# Substitutions in an antibody Fv against ribosomal protein eL13

The target was eL13, a protein of the large ribosomal subunit of *Sulfurisphaera tokodaii*. Its site combined helices bearing hydrophobic and charged side chains with neighbouring loops.

Target sequence: MVEPIVKRPHYRFEIRKKDTKIGKGFSLKELKESGFSVQEAKKLRVRIDKRRKTSYPENVEVLKKLKEQLQQKKQAQ

Starting Fv: VH: QVQLVQSGAEVKKPGSSVKVSCKASGYTDTDYDLSWVRQAPGQGLEWIGGILTSFDLTNYNAKFQGRVTITVDKSTTTAYMELSSLRSEDTAVYFCARGSEGLFFGLMDVWGQGTTVTVSS VL: DIQMTQSPSSLSASVGDRVTITCKASQSISYFLAWYQQKPGKAPKFLIYAASNRASGVPDRFSGSGSGTDFTLTISSLQPEDFATYFCQQMLLLSATFGQGTKLEIK

Here is the predicted structure of the unmutated complex.
């Protein structure tokens, strides 16, 4: 059976990052996981946050979709 | 600072074409993105298409695919939008717009003054 | 194929009021959301980028929030010059989509 969720008061009152997960830009880890090069990101003026080490699945998914669309557009041209 | 200056107003017959120009001043970078946006009288903003010079790519709103061509003359820093097979519903103000350095592609912080295109019999 | 839906379509308000305009995307656009202000006969004016960042010269009474699919533009104390039409815009997947606009009129 599923055990009850343990809630800690400090976790509930901790200041969380703002709703914007990207903040100042995509992390290098997110670029790597999506197959996006730093050079491609710069050409699209996609901001890169070199300090952030996290990888959010939503950000990786956005970058993968963008990469796929770029490849499709280049092949059609 | 970048300024975008568009060509003058046009009056066209149905079935003809129009070519609107958009000249950039104060900016010489060869990599940029530029969009064309129109607004019919009393209506909202409608993206027509754009060009991303760093990837040598143009992308068009599907509504206009086949009728619109966006080009850039880098030697004169002038972009063009040509819309063919004009109809009365193409009557609108046509804007060019682009993003300043540091903005994500497709954001539009610099706008041209607009070019009124009137399509009437 | 991202649809942007603004709410409300129009709004009447008085000087000094707090106004909230929302924009909803049909799928997640992360923070790729901008807000524009447009007065009659003028080109749109860039207000907010990356969902929450004010463009240069934009008064601090304008604020944006949200991420993913739900976004809000707030004007904390309406001024006479704020009566205009407001548009949200996404630019993801190499295409742009504007919301249908919210007309803010004086009451």
């Amino acid at each position: 059976m599923v055990e009850p969720i343990v809630k800690r008061p400090h976790y509930r009152f901790e200041i969380r990052k703002k709703d914007t997960k990207i903040g100042k830009g995509f992390s290098l880890k997110e670029l790597k996981e999506s197959g996006f090069s730093v050079q491609e990101a710069k050409k699209l003026r996609v901001r890169i946050d070199k300090r952030r080490k996290t990888s959010y699945p939503e950000n990786v998914e956005v970058l993968k979709k963008l990469k796929e669309q770029l490849q499709q557009k280049k092949q059609a041209q | 600072q970048v300024q975008l200056v568009q060509s003058g107003a046009e009056v066209k017959k149905p079935g003809s074409s129009v070519k609107v120009s958009c000249k950039a001043s104060g900016y010489t970078d060869t990599d940029y993105d530029l969009s064309w946006v129109r607004q019919a009288p009393g209506q909202g903003l409608e993206w027509i298409g754009g060009i991303l010079t760093s990837f040598d790519l143009t992308n068009y709103n599907a509504k206009f695919q086949g009728r619109v061509t966006i080009t850039v003359d880098k030697s004169t820093t002038t972009a063009y939008m040509e819309l063919s097979s004009l109809r009365s519903e193409d009557t609108a103000v046509y804007f060019c717009a682009r993003g300043s350095e540091g903005l994500f592609f497709g954001l539009m912080d610099v706008w041209g003054q607009g070019t009124t295109v009137t399509v009437s019999s | 194929d991202i649809q942007m839906t603004q709410s409300p379509s129009s709004l009447s308000a008085s000087v000094g009021d707090r106004v909230t305009i929302t924009c909803k995307a049909s799928q997640s656009i992360s923070y790729f959301l901008a807000w524009y202000q447009q007065k009659p006969g003028k080109a749109p004016k860039f207000l907010i980028y990356a969902a929450s960042n004010r463009a240069s010269g934009v008064p601090d009474r304008f604020s944006g929030s949200g991420s993913g699919t739900d976004f809000t533009l707030t004007i904390s104390s309406l001024q006479p010059e704020d009566f205009a039409t407001y548009f949200c815009q996404q630019m993801l997947l190499l295409s742009a989509t504007f919301g249908q606009g919210t007309k803010l009129e004086i009451k």

Numbering runs sequentially along each chain rather than following an antibody scheme. All complexes were modelled, and the binding outcomes are predictions drawn from them, not measurements.

## Light-chain Leu93Thr

The predicted outcome of light-chain Leu93Thr was no real change in binding. In CDR-L3, threonine still lay against target Gln69 but lacked leucine's backbone hydrogen bond to it. Contacts gained as the pose shifted may have offset those lost. The start remained the running best.

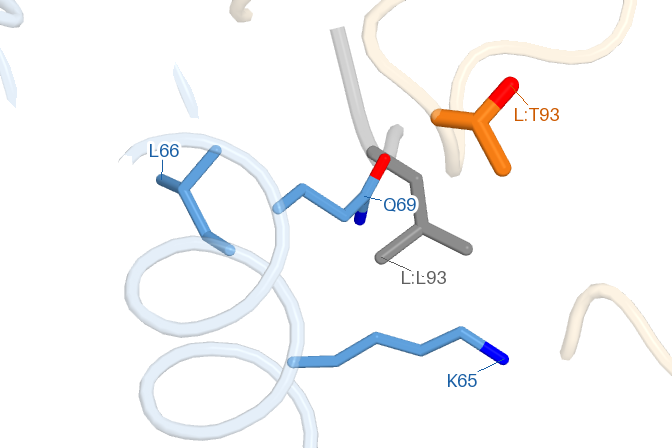
Light-chain Leu93Thr beside target Lys65, Leu66 and Gln69, with the old side chain gray, the new orange and the target's blue. Here and below, any dashes link polar atoms that lie close in one sampled model; the description keeps to bonds found in a majority of the models.

## Heavy-chain Thr58Leu, Gly99Tyr and Leu103Gln

Our model estimated that these substitutions left binding about the same, and they were not kept. Leucine lacks the hydroxyl of CDR-H2 Thr58, which had hydrogen-bonded to target Gln77; both CDR-H3 positions had only grazed target Arg45. The variant could not be placed reliably, leaving its contacts unknown.

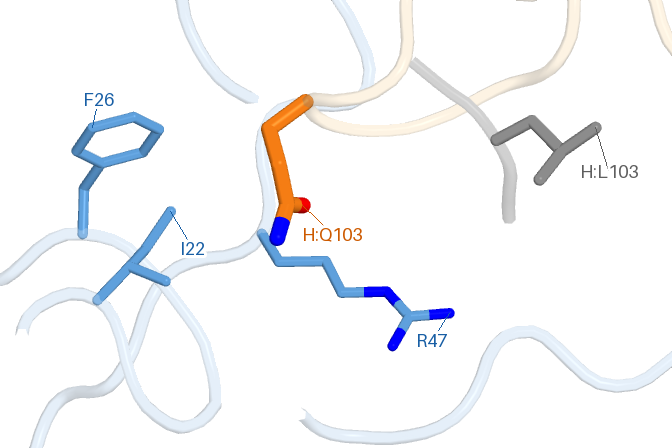
Heavy-chain Leu103Gln near target Ile22, Phe26 and Arg47, with the old binder overlaid on the new pose.

## Heavy-chain Phe55Ile, Phe105Pro and Asp109Ala

The complex bearing these substitutions was predicted to be slightly tighter, and the variant became the running best. In CDR-H2, Ile55 only brushed target Lys43, Leu44 and Leu70, where phenylalanine had packed. In CDR-H3, position 105 exchanged target Leu44 and Leu66 for Val46, while position 109 had no steady contact before or after. These contacts did not explain the gain.

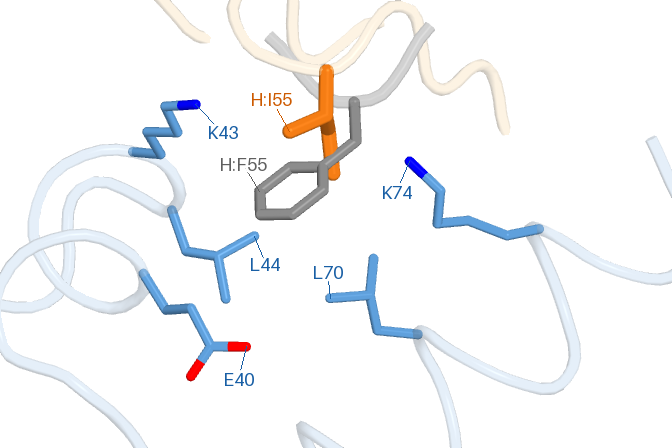
Heavy-chain Phe55Ile beside target Lys43, Leu44 and Leu70.

## Heavy-chain Asp31Glu and Asp56Tyr, light-chain Phe32Trp

With these substitutions, engagement with the target was expected to be impaired. Heavy-chain Asp31 had hydrogen-bonded through its backbone to target Arg45, whereas heavy-chain Asp56 had no steady partner. Light-chain Phe32 had rested against target Ile22, Phe26 and Val62. Tryptophan may have crowded that patch, but the new pose was too uncertain to tell.

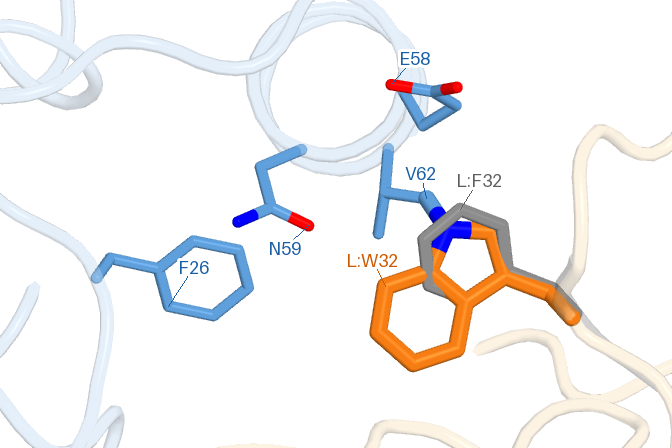
Light-chain Phe32Trp near target Phe26 and Val62, with the old binder overlaid.

## Heavy-chain Ser100Ala, light-chain Phe32Leu and Asn53Ser

The computed outcome was a gain in binding, and all three substitutions were carried forward. In CDR-L1, the smaller Leu32 packed only against target Val62. Glancing contacts moved from target Arg45 to Tyr11 and Phe13 for heavy-chain position 100, and from target Gly23 to Thr20 for light-chain position 53. The pose shifted, letting light-chain Tyr31 meet target Glu58 and Val62 and hydrogen-bond to Asn59. This reseating may have helped, although no single substitution could be credited.

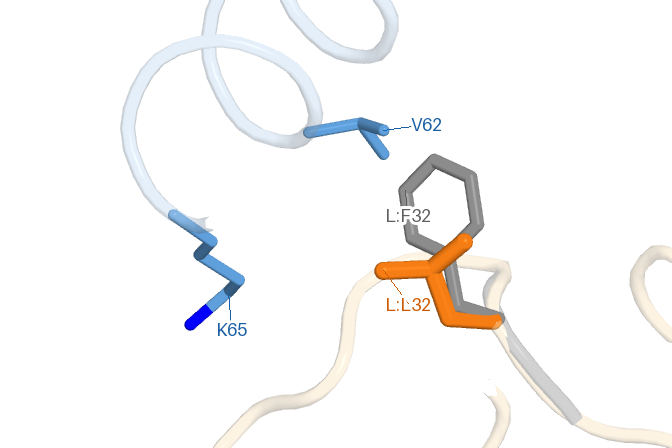
Light-chain Phe32Leu near target Val62 and Lys65, with the old binder overlaid.

## Heavy-chain Glu101Met, Gly102Asp and Phe104Val

Our model estimated that these CDR-H3 substitutions diminished binding. Where contacts had been faint, Met101 gained a backbone hydrogen bond to target Arg45, and Asp102 a salt bridge with target Arg47. Position 104, however, left target Val62 and Leu66 for the target's N-terminus. Lost hydrophobic packing may have outweighed the polar gains.

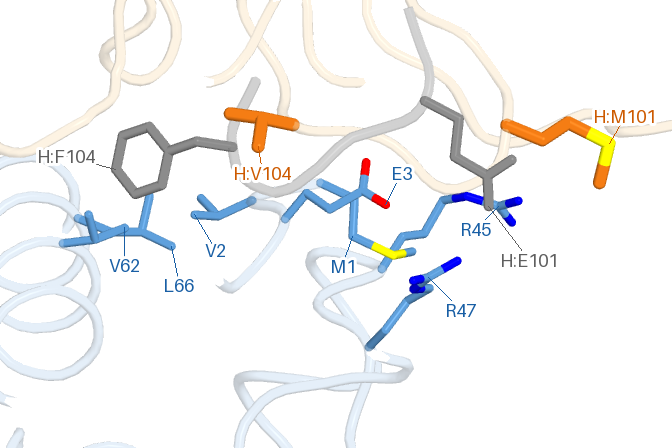
Heavy-chain Phe104Val and Glu101Met with target Met1, Arg45, Val62 and Leu66.

## Heavy-chain Glu101Tyr

The modelled complex bearing heavy-chain Glu101Tyr was looser than with the running best. Tyrosine packed against target Arg45, Val46 and Arg47 in a shifted pose, whereas glutamate had only skimmed a surface including target Arg12, Arg45 and Arg47. A negative charge plausibly suited these arginines better than added bulk.

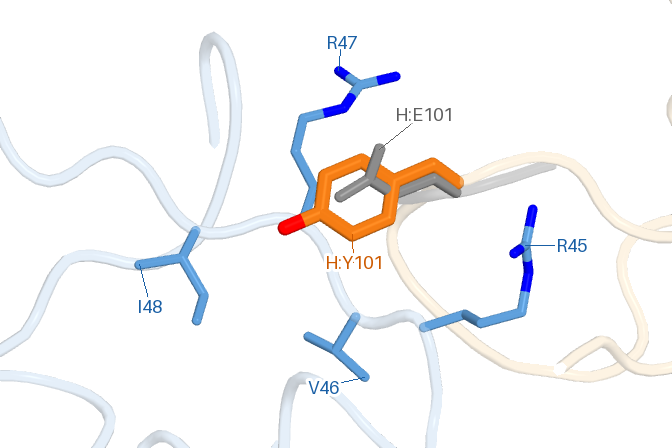
Heavy-chain Glu101Tyr near target Arg45, Val46 and Arg47, with the old binder overlaid.

## Heavy-chain Phe104Met

With heavy-chain Phe104Met, engagement was predicted to be slightly impaired. Methionine left target Val62 and Leu66 for Phe13, Glu14 and Phe26, adding a backbone hydrogen bond to Glu14. The flexible side chain apparently recovered only part of what the ring had provided against the helix.

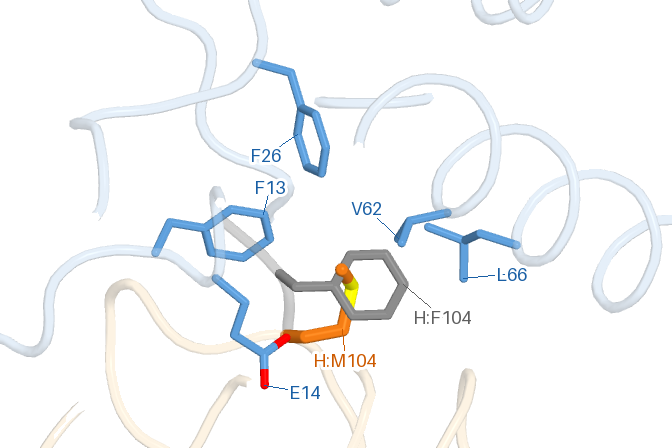
Heavy-chain Phe104Met among target Phe13, Glu14, Phe26, Val62 and Leu66.

## Light-chain Ser30Tyr

The predicted outcome of light-chain Ser30Tyr was a large gain in binding, giving a new running best. In CDR-L1, serine had scarcely reached target Glu58, Glu61 and Val62, whereas tyrosine packed against all three. Its polar-tipped ring probably suited this partly charged, partly hydrophobic helix face. The pose also shifted, adding hydrogen bonds from heavy-chain Asn59 to target Lys73 and between the backbones of heavy-chain Gly102 and target Arg45.

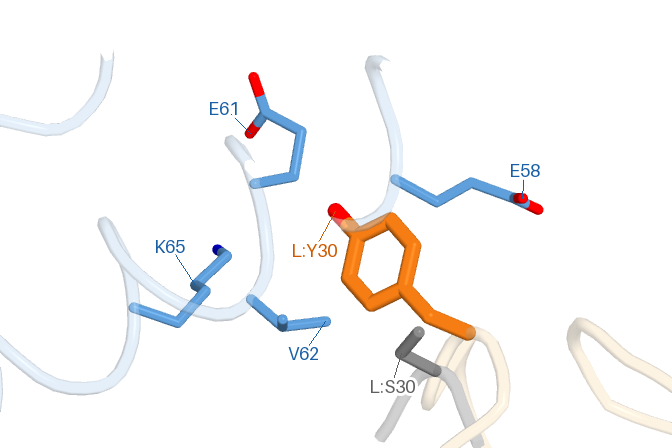
Light-chain Ser30Tyr beside target Glu58, Glu61, Val62 and Lys65.

## Light-chain Ser95Tyr

Our model estimated that light-chain Ser95Tyr did not appreciably change binding, and it was set aside. This CDR-L3 position traded a marginal contact with target Lys73 for one with Gln69, so the ring found little to cover. Heavy-chain gains around target Tyr11 may have balanced losses at target Gln77.

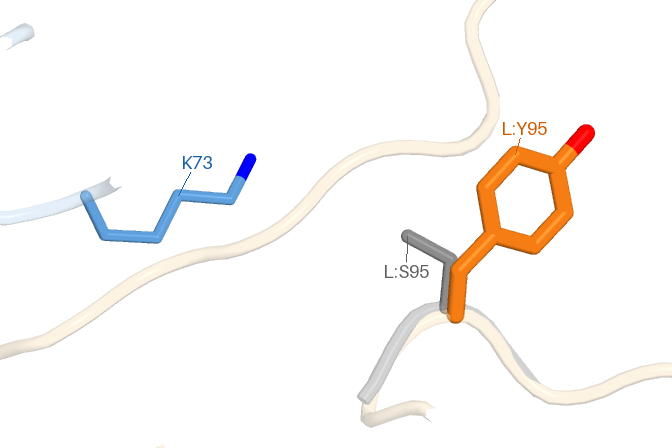
Light-chain Ser95Tyr near target Lys73.

## Heavy-chain Tyr32Phe, Ala100Gly and Phe104Pro

The complex bearing these substitutions was predicted to be far looser. Position 32 grazed target Arg45 as before, but Gly100 lost alanine's packing against target Phe13. Pro104 met target Ile22 instead of Phe26, Val62 and Leu66. Removing two hydrophobic contacts while altering CDR-H3 flexibility was a likely cause, though the effects were not separated.

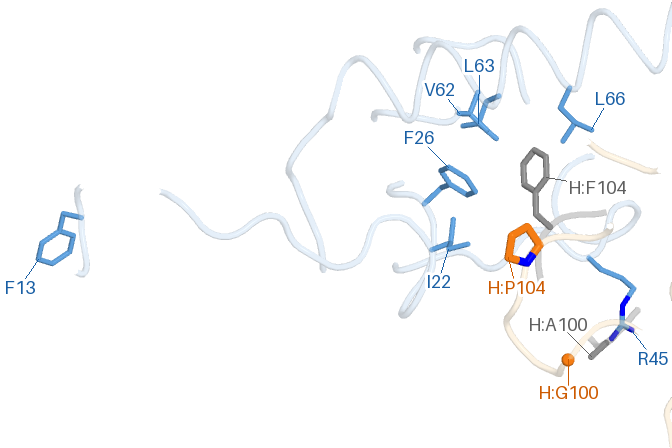
Heavy-chain Phe104Pro and Ala100Gly with target Phe13, Ile22, Phe26, Val62 and Leu66.

## Heavy-chain Asp29Leu, Glu101Tyr and Gly102Tyr

In this step, engagement was expected to be impaired. Asp29 and Glu101 had formed salt bridges with target Arg45 and Arg12, respectively. Leu29 found no steady partner, while Tyr101 packed against target Lys7 and Tyr11, and Tyr102 against target Arg45 and Arg47. The rings seemingly could not replace the lost charge pairs.

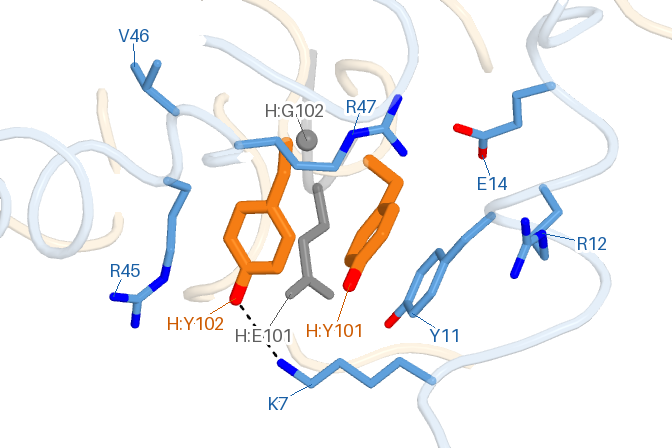
Heavy-chain Glu101Tyr and Gly102Tyr with target Lys7, Tyr11, Arg12, Arg45 and Arg47.

## Light-chain Leu93Phe

The computed outcome of light-chain Leu93Phe was a loss of binding. Leucine had packed only against target Gln69, while phenylalanine also reached target Leu44, Leu66, Leu70 and Lys73. Accommodating the ring appeared costly, since the pose shifted and the heavy chain lost hydrogen bonds to target Lys73 and Gln77 and packing against Phe13.

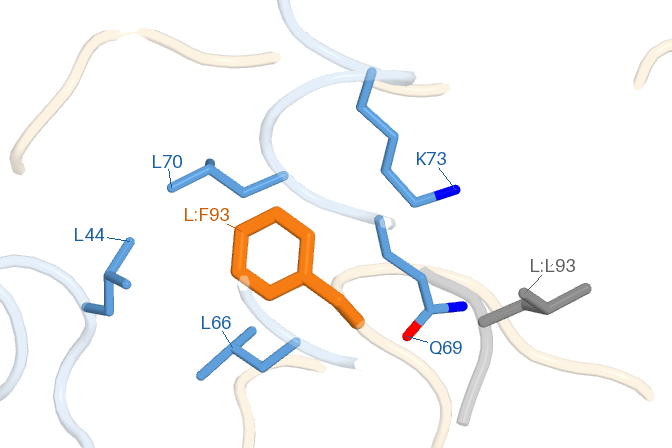
Light-chain Leu93Phe near target Leu44, Gln69 and Lys73, with the old binder overlaid.

## Heavy-chain Asp29Glu, light-chain Ser53Asn and Leu93Phe

Our model estimated that these substitutions diminished binding. Heavy-chain Glu29 kept the salt bridge with target Arg45, and light-chain position 53 remained peripheral. Light-chain Phe93 left target Gln69 for Leu66 and Leu70, and heavy-chain hydrogen bonds to target Lys73 and Gln77 again disappeared, suggesting the same penalty as in the preceding step.

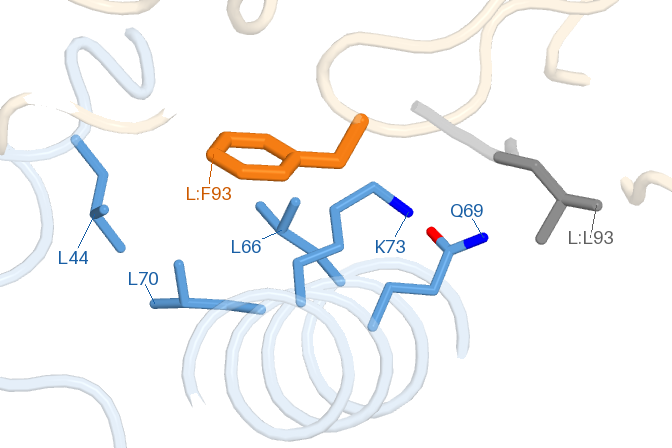
Light-chain Leu93Phe near target Leu66, Gln69 and Leu70, with the old binder overlaid.

## The best design and what the predictions favored

The best design combined heavy-chain Phe55Ile, Ser100Ala, Phe105Pro and Asp109Ala with light-chain Ser30Tyr, Phe32Leu and Asn53Ser. It was predicted to bind far better than the start, with a confidently modelled interface.

Final Fv: VH: QVQLVQSGAEVKKPGSSVKVSCKASGYTDTDYDLSWVRQAPGQGLEWIGGILTSIDLTNYNAKFQGRVTITVDKSTTTAYMELSSLRSEDTAVYFCARGAEGLFPGLMAVWGQGTTVTVSS VL: DIQMTQSPSSLSASVGDRVTITCKASQSIYYLLAWYQQKPGKAPKFLIYAASSRASGVPDRFSGSGSGTDFTLTISSLQPEDFATYFCQQMLLLSATFGQGTKLEIK

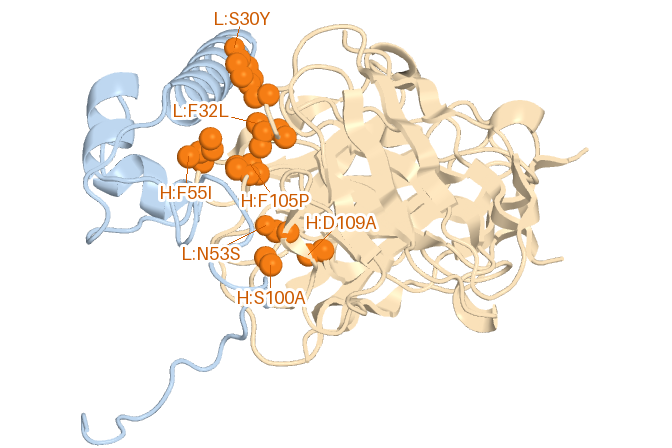
The final complex, with the target pale blue, the binder pale orange and the substituted side chains as orange spheres.

The predictions favored covering the target helix around Val62 and Leu66, with tyrosines at light-chain positions 30 and 31, leucine at light-chain 32 and phenylalanine at heavy-chain 104. They also favored acidic side chains at heavy-chain 29 and 101, facing target Arg45 and Arg12, and alanine at heavy-chain 100 against target Phe13. Of these, only light-chain 30 and heavy-chain 101 and 104 were tested singly.

At light-chain 93, leucine or threonine sufficed beside target Gln69. The predictions disfavored phenylalanine there, loss of the charge at heavy-chain 101 and loss of the ring at heavy-chain 104, even when the replacement made more contacts of its own.